The binding site on bacterial large ribosomal subunit protein bL17 posed a mixed chemical problem. Its helices exposed leucine, valine and proline right beside arginine, lysine and glutamate, so a binder had to cover greasy surface without leaving charges buried and unpaired. The starting point was a helical minibinder of 68 residues. All structures and binding outcomes here were computed rather than measured.

Target sequence: MRHKVAGYKLKRDTAGRNSLLRNLATSVIEAERIVTTVTKAKAVRPLVEHMITLAKTDTLHSRRQAAAVLRTPESVKKLFDTLGTRFGQRNGGYTRIVKLGPRKGDGAEQAMIELVGSELVKRAADRAKRREERLKAQREGRDHEEETDE

Starting binder: GMTPPQLWFKLLNAMMDAIDAVDNRRPDAADAIDRFEAAAREFEKVSPREALQFFDIVRHLRRELRRQ

Folding the sequences together gives this model.
Amino acid sequence: MRHKVAGYKLKRDTAGRNSLLRNLATSVIEAERIVTTVTKAKAVRPLVEHMITLAKTDTLHSRRQAAAVLRTPESVKKLFDTLGTRFGQRNGGYTRIVKLGPRKGDGAEQAMIELVGSELVKRAADRAKRREERLKAQREGRDHEEETDE
Amino acid sequence: GMTPPQLWFKLLNAMMDAIDAVDNRRPDAADAIDRFEAAAREFEKVSPREALQFFDIVRHLRRELRRQ
Repeated sequence: MRHKVAGYKLKRDTAGRNSLLRNLATSVIEAERIVTTVTKAKAVRPLVEHMITLAKTDTLHSRRQAAAVLRTPESVKKLFDTLGTRFGQRNGGYTRIVKLGPRKGDGAEQAMIELVGSELVKRAADRAKRREERLKAQREGRDHEEETDE
Repeated sequence: GMTPPQLWFKLLNAMMDAIDAVDNRRPDAADAIDRFEAAAREFEKVSPREALQFFDIVRHLRRELRRQ
């Protein structure tokens, strides 16, 4: 008769739990806006803001710390090349959480977490587009008037 | 004592364990939240302003647990 060897479960790695948080932070940096649960949005916010603060001082040490958290080289590059400068004049408050209400199906409370300034860039682009359209319409009207005055 | 990066890591692990405990309706969820809060209090000693948002998450998790 053989005795089975006692079942040994390999030690659960805390990296598995932190994988969700690191993936969320990477997604926020890369996409600047994600939808998730309220709980996960609140949890990832301190990490994302910590990453942006690191990026304001671009050193080997800062890049190494960010690379230990973020999953992709692209996210680290964007963090230091773009976000550090973009948020250089702001002291904290780099993210915004907007509650979206319960999700269908399981009723989970949904939220959007986004980097501040994404809406302002869109609004500025919309204003510039409307201004260009108004200026074009004025030039076309003025050109027709000039032709008739001749 | 722990260094600030070690306290940060401890805090993140405790936070994620508390979230997991609440989401999965673990019987130790209240204890997991208490451990998270204790880690946040340790971190508060080295970074008081940053610790405030973690205490907000603790309160949020306790509200979620009560709804269960």

## Mutant 1: Q53A and D56I

Both swaps were in the binder's helix 3, where Gln53 had rested against target Pro46 and Asp56 had formed a salt bridge with target Lys42. The mutant underperformed the start by a wide margin in silico. No reliable binding pose emerged. Losing a charge pair was a plausible cause, though the two swaps could not be separated.

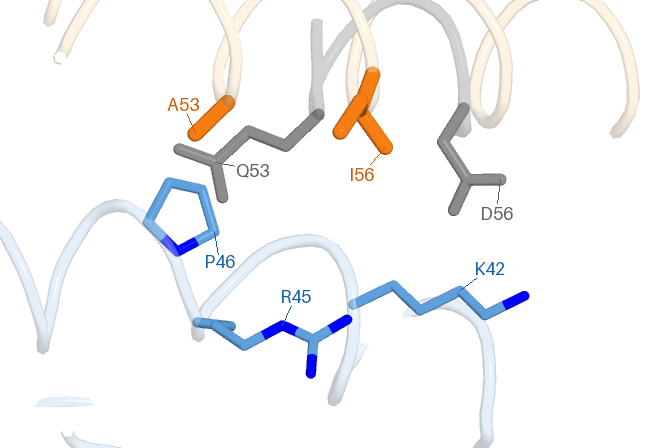
Q53A and D56I near target Lys42, Arg45 and Pro46, with old side chains gray, new ones orange and target residues blue. Dashes in these pictures mark polar contacts in a single prediction; the text counts only contacts that most of the models share.

## Mutant 2: W8F

Binder Trp8, in helix 1, had lain against target Leu47 and His50. With phenylalanine there, the design greatly outperformed the start in silico and became the current lead. Phe8 kept both partners, while binder Phe9, Leu12 and Gln53 gained packing against target Val69, Leu21 and Arg45, respectively. The smaller ring probably let neighboring side chains settle closer.

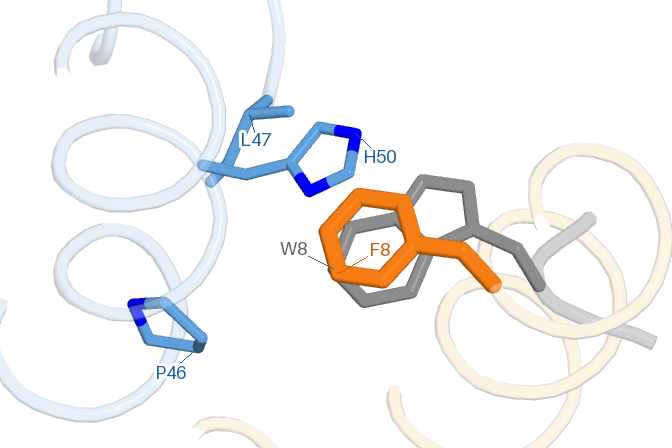
W8F beside target Pro46, Leu47 and His50.

## Mutant 3: E50S and I57A

In helix 3, binder Glu50 had hydrogen-bonded to target His50, and binder Ile57 had leaned on target Lys42. Shortening both made the mutant badly underperform the current lead. It could not be placed with confidence, perhaps because a polar anchor and a nonpolar support went together.

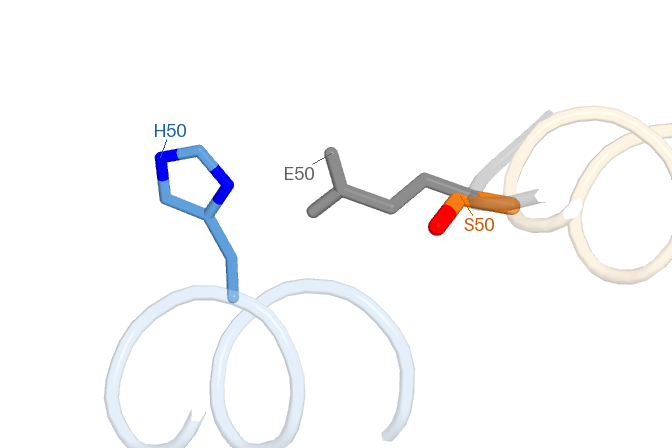
E50S near target His50, with the mutant laid onto the earlier design's pose.

## Mutant 4: I57W

This swap enlarged binder Ile57, which had touched target Lys42. The mutant fell far short of the current lead in silico and had no dependable pose. The bulky indole may not have fitted where a compact side chain had met the lysine.

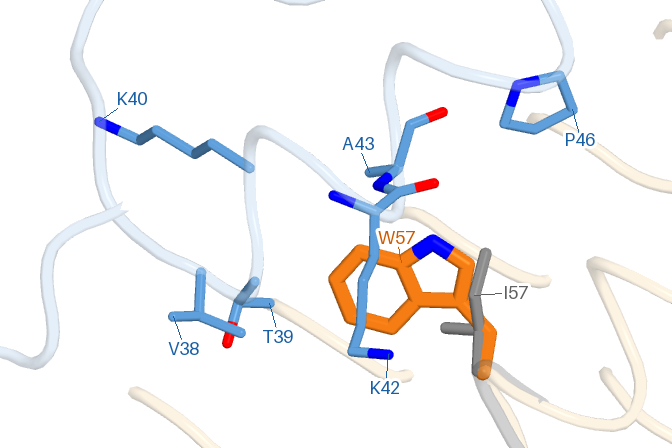
I57W overlaid on the earlier pose, near target Thr39, Lys42, Ala43 and Pro46.

## Mutant 5: I19V and Q53S

Binder Ile19, in helix 1, had contacted target Thr39. In the current lead, Gln53 hydrogen-bonded to target Arg45 and Glu49 and lay against target Arg45 and Pro46. The double swap underperformed in silico. The pose shifted, Val19 met target Leu21, and Ser53 had no consistent partner. Binder Phe8 also lost target Leu47. Serine was probably too short to reach, although either swap could have moved the binder.

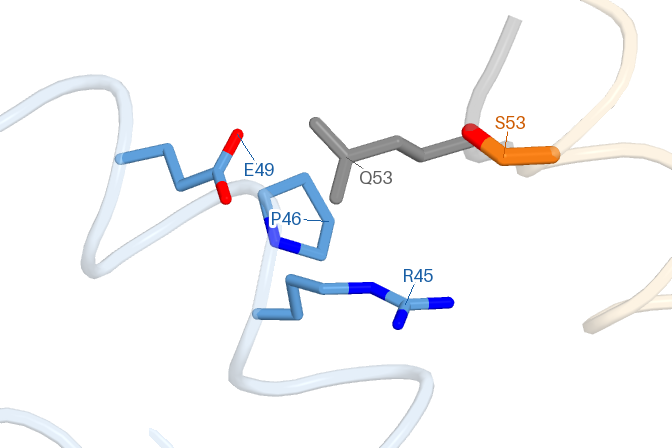
Q53S beside target Arg45, Pro46 and Glu49.

## Mutant 6: E50W

Tryptophan replaced binder Glu50, the hydrogen-bond partner of target His50. In silico, this heavily underperformed the current lead. Trp50 lay against target Glu49 instead, and binder Gln53 lost its hydrogen bond to that glutamate and its packing against target Arg45. The large ring seemed to disrupt a small polar network.

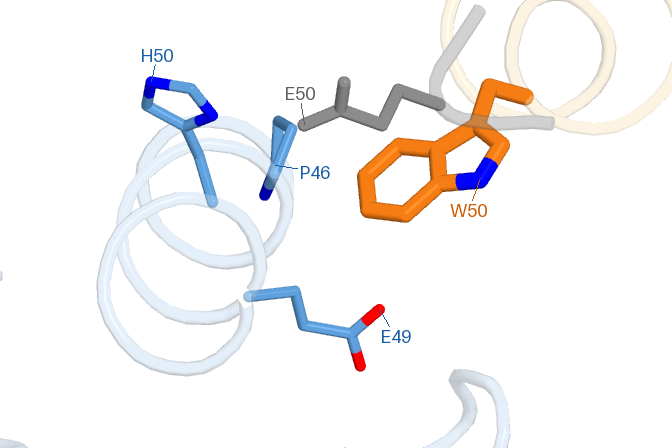
E50W with target Pro46, Glu49 and His50.

## Mutant 7: F8Q and N13Y

Binder Phe8 had covered target Leu47 and His50. Further along helix 1, Asn13 had touched target Thr14 and hydrogen-bonded to target Asn18. The mutant trailed the current lead by a long way. In a shifted pose, Gln8 hydrogen-bonded to target His50 but lost the leucine, while Tyr13 bonded to the backbone of target Ala68. The new bonds apparently did not repay the lost packing, which included binder Ile19 against target Thr39.

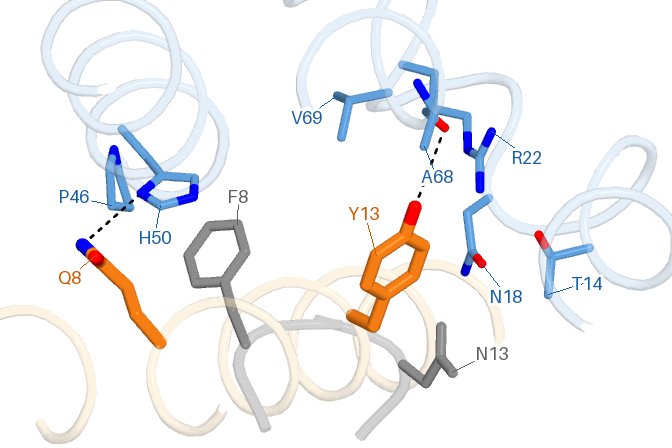
F8Q and N13Y among target Thr14, Asn18, His50 and Ala68.

## Mutant 8: M16D

Binder Met16, in helix 1, had stretched across target Arg17 and Leu21. Aspartate there strongly underperformed the current lead in silico. It hydrogen-bonded to target Ser19 and the backbone of target Leu20 and Leu21, but the salt bridge from binder Asp17 to target Arg17 disappeared. Partly burying a carboxylate likely cost more than those bonds returned.

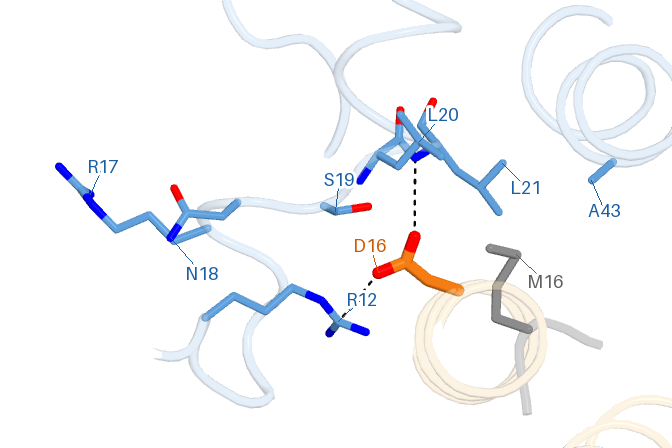
M16D near target Arg17, Ser19, Leu20 and Leu21.

## Mutant 9: M16I

Here the same methionine, lying over target Arg17 and Leu21, became isoleucine. The mutant underperformed the current lead by a large margin. Ile16 kept both partners and added target Asn18, yet binder Leu12 lost target Leu21. The contacts explained little of so large a drop, though branching near the backbone may have fitted less well than a flexible chain.

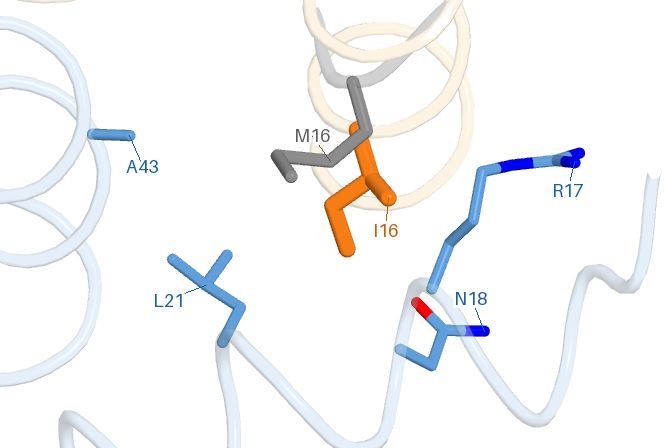
M16I beside target Arg17, Asn18 and Leu21.

## Mutant 10: M15H

Binder Met15, also in helix 1, had sat against target Ala43. Histidine left the design far behind the current lead in silico. It touched target Ala43 and Pro46, but the pose moved and binder Gln53 lost its packing against target Arg45 and Pro46. A rigid, polar ring probably suited this nonpolar spot poorly.

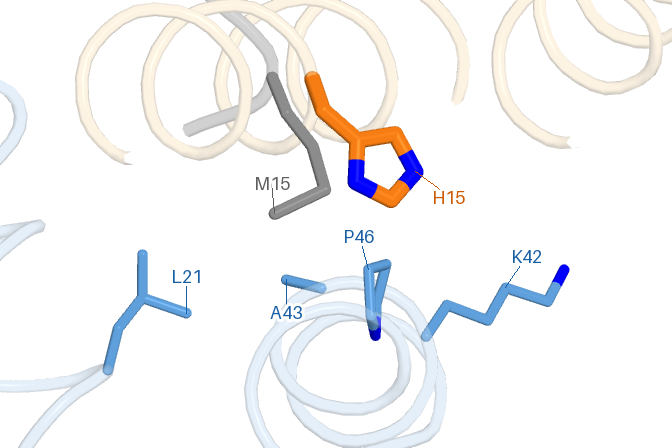
M15H with target Leu21, Lys42, Ala43 and Pro46.

## Mutant 11: F8I

This swap exchanged the ring of binder Phe8, against target Leu47 and His50, for a branched aliphatic group. It greatly underperformed the current lead. Ile8 reached the same two residues, but the binder adopted a different pose, suggesting that the flat ring had helped set its orientation.

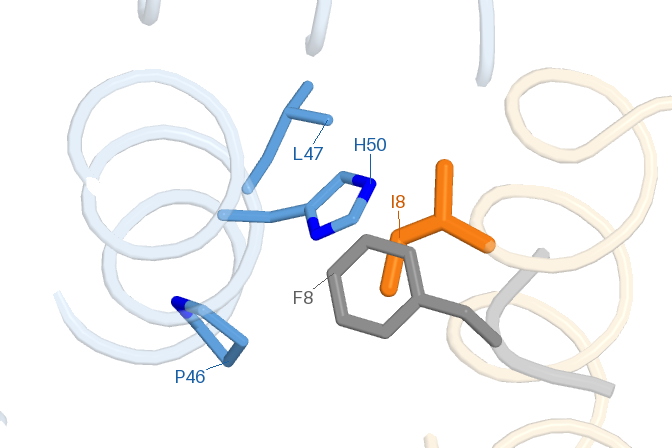
F8I next to target Pro46, Leu47 and His50.

## Mutant 12: L12E

Binder Leu12, in helix 1, had made a hydrophobic contact with target Leu21. With glutamate, the mutant severely underperformed the current lead in silico. Glu12 still touched that leucine and gained a salt bridge to target Arg22. Stripping water from a charge beside nonpolar surface presumably outweighed the new pairing.

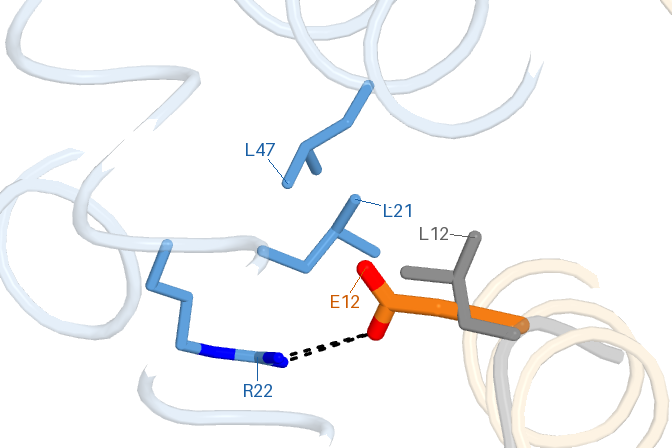
L12E near target Leu21, Arg22 and Leu47.

## Mutant 13: M16T and Q53F

Binder Met16 had contacted target Arg17 and Leu21, while binder Gln53 had engaged target Arg45, Pro46 and Glu49. Together the swaps fared far worse than the current lead, and no trustworthy pose resulted. Either threonine's short reach or phenylalanine's lack of hydrogen-bonding groups could have been responsible.

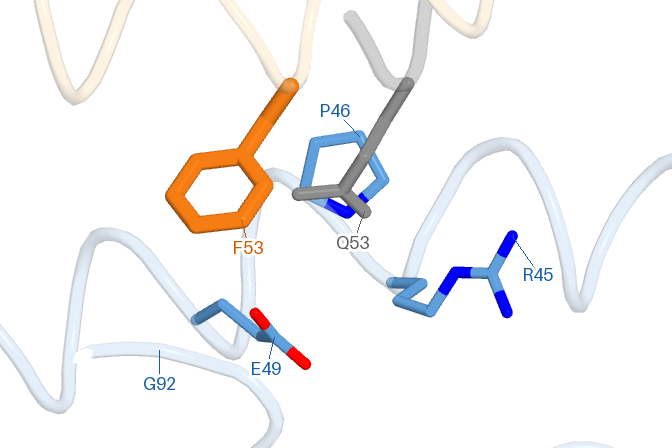
Q53F with target Arg45, Pro46, Glu49 and Gly92.

## Mutant 14: M15Q

Glutamine took the place of binder Met15, the neighbor of target Ala43. In silico the mutant badly underperformed the current lead, and its placement was uncertain. Since the two side chains are similar in length, polarity was the likelier problem, consistent with the histidine result.

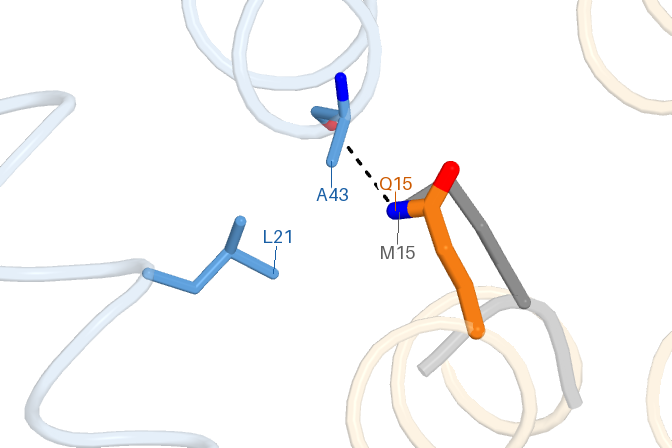
M15Q beside target Leu21 and Ala43.

## Mutant 15: F8V and Q53F

Binder Phe8 had rested on target Leu47 and His50, and binder Gln53 had hydrogen-bonded to target Arg45 and Glu49. This combination landed far below the current lead. With no convincing pose, the cause remained unclear, but both a packing ring and a hydrogen-bonding amide had been removed.

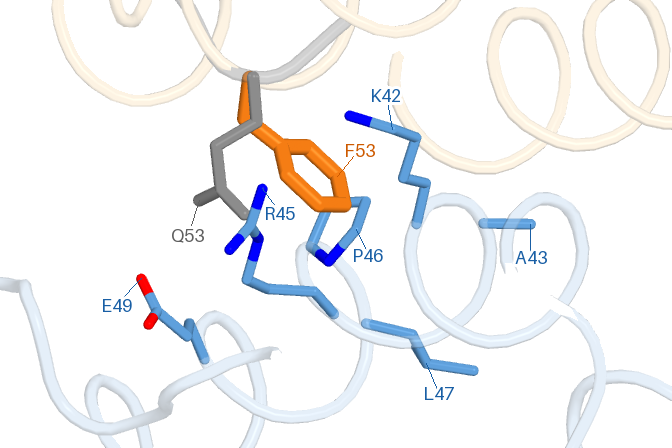
Q53F laid onto the earlier pose, near target Arg45, Pro46 and Glu49.

## Mutant 16: N13G and Q53N

Binder Asn13 had contacted target Thr14 and Asn18, and binder Gln53 had engaged target Arg45, Pro46 and Glu49. The mutant outperformed the current lead in silico and replaced it, carrying both swaps forward alongside W8F.

Gly13 made no lasting contact, while Asn53 kept the packing against target Arg45 and the hydrogen bond to target Glu49. Binder Met15 gained target Leu21, and binder Arg49 met target Asn91, hydrogen-bonding to its backbone. The smaller residues may have allowed a closer fit, but neither swap was tested alone.

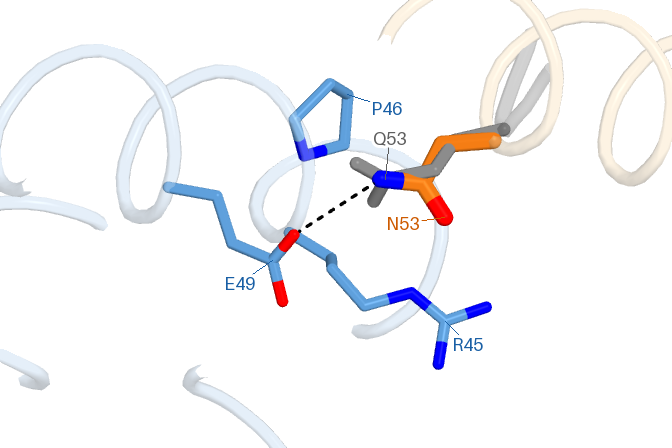
Q53N beside target Arg45, Pro46 and Glu49.

## Mutant 17: L12A and H60K

Binder Leu12 had touched target Leu21. In helix 3, binder His60 had hydrogen-bonded to target Thr39 and nestled against target Thr39 and Lys42. The mutant underperformed the current lead by a wide margin and gave no reliable pose. Lost hydrophobic contact, repulsion between lysines, or both could have contributed.

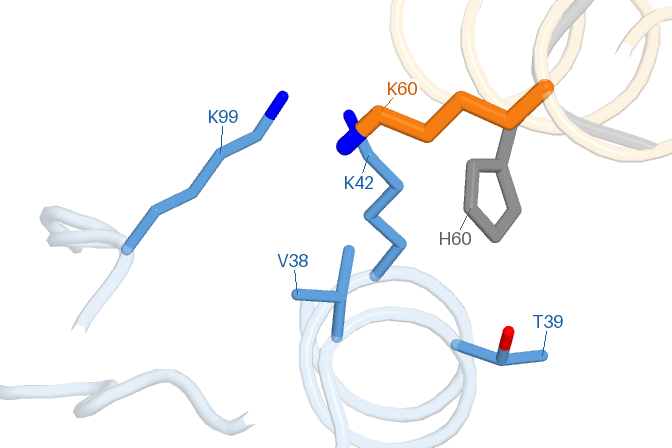
H60K superimposed on the earlier pose, with target Val38, Thr39, Lys42 and Lys99.

## Mutant 18: H60I

Binder His60, the partner of target Thr39 and Lys42, was swapped on its own. Isoleucine heavily underperformed the current lead in silico, leaving the binding geometry unresolved. Its side chain could not hydrogen-bond to the threonine, which may explain why nonpolar bulk was not enough.

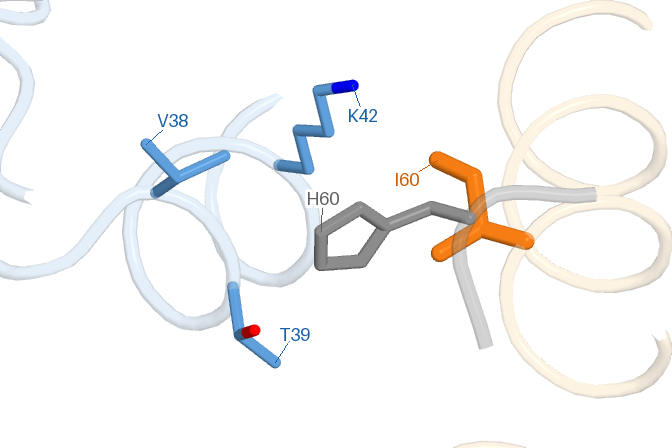
H60I near target Val38, Thr39 and Lys42.

## What this target wants

The best design overall was mutant 16, which carried W8F, N13G and Q53N. It far outperformed the start in silico and had a confidently predicted interface.

Final binder: GMTPPQLFFKLLGAMMDAIDAVDNRRPDAADAIDRFEAAAREFEKVSPREALNFFDIVRHLRRELRRQ

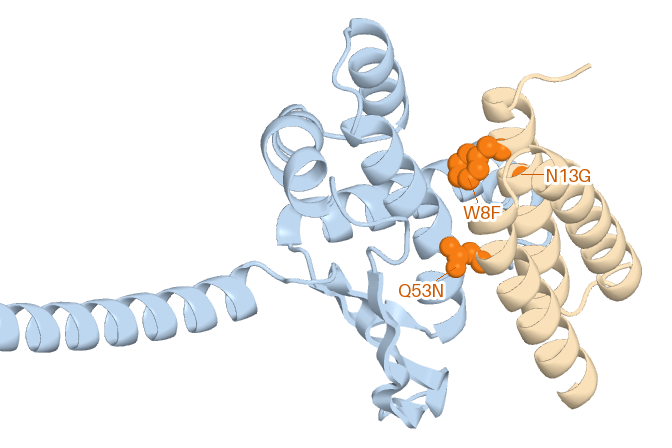
The final complex, with the target pale blue, the binder pale orange and side chains that differ from the start as orange spheres.

On binder helix 1, the predictions favored a closely fitted nonpolar face: Phe8 against target Leu47 and His50, with Leu12, Met15 and Met16 gathered around target Leu21. Shape appeared to matter, since tryptophan or isoleucine at position 8 and isoleucine at 16 all did much worse. Polar or charged residues on this face were disfavored even when they formed new bonds. Position 13 tolerated glycine, at least alongside Asn53.

On binder helix 3, the predictions favored matched polar partners: Glu50 for target His50, an amide at 53 for target Arg45 and Glu49, and His60 for target Thr39. Binder Asp56 and the compact Ile57 met target Lys42, although the aspartate was never tested alone. The changes to avoid here were tryptophan at 50 or 57 and trading a hydrogen-bonding side chain for a greasy one.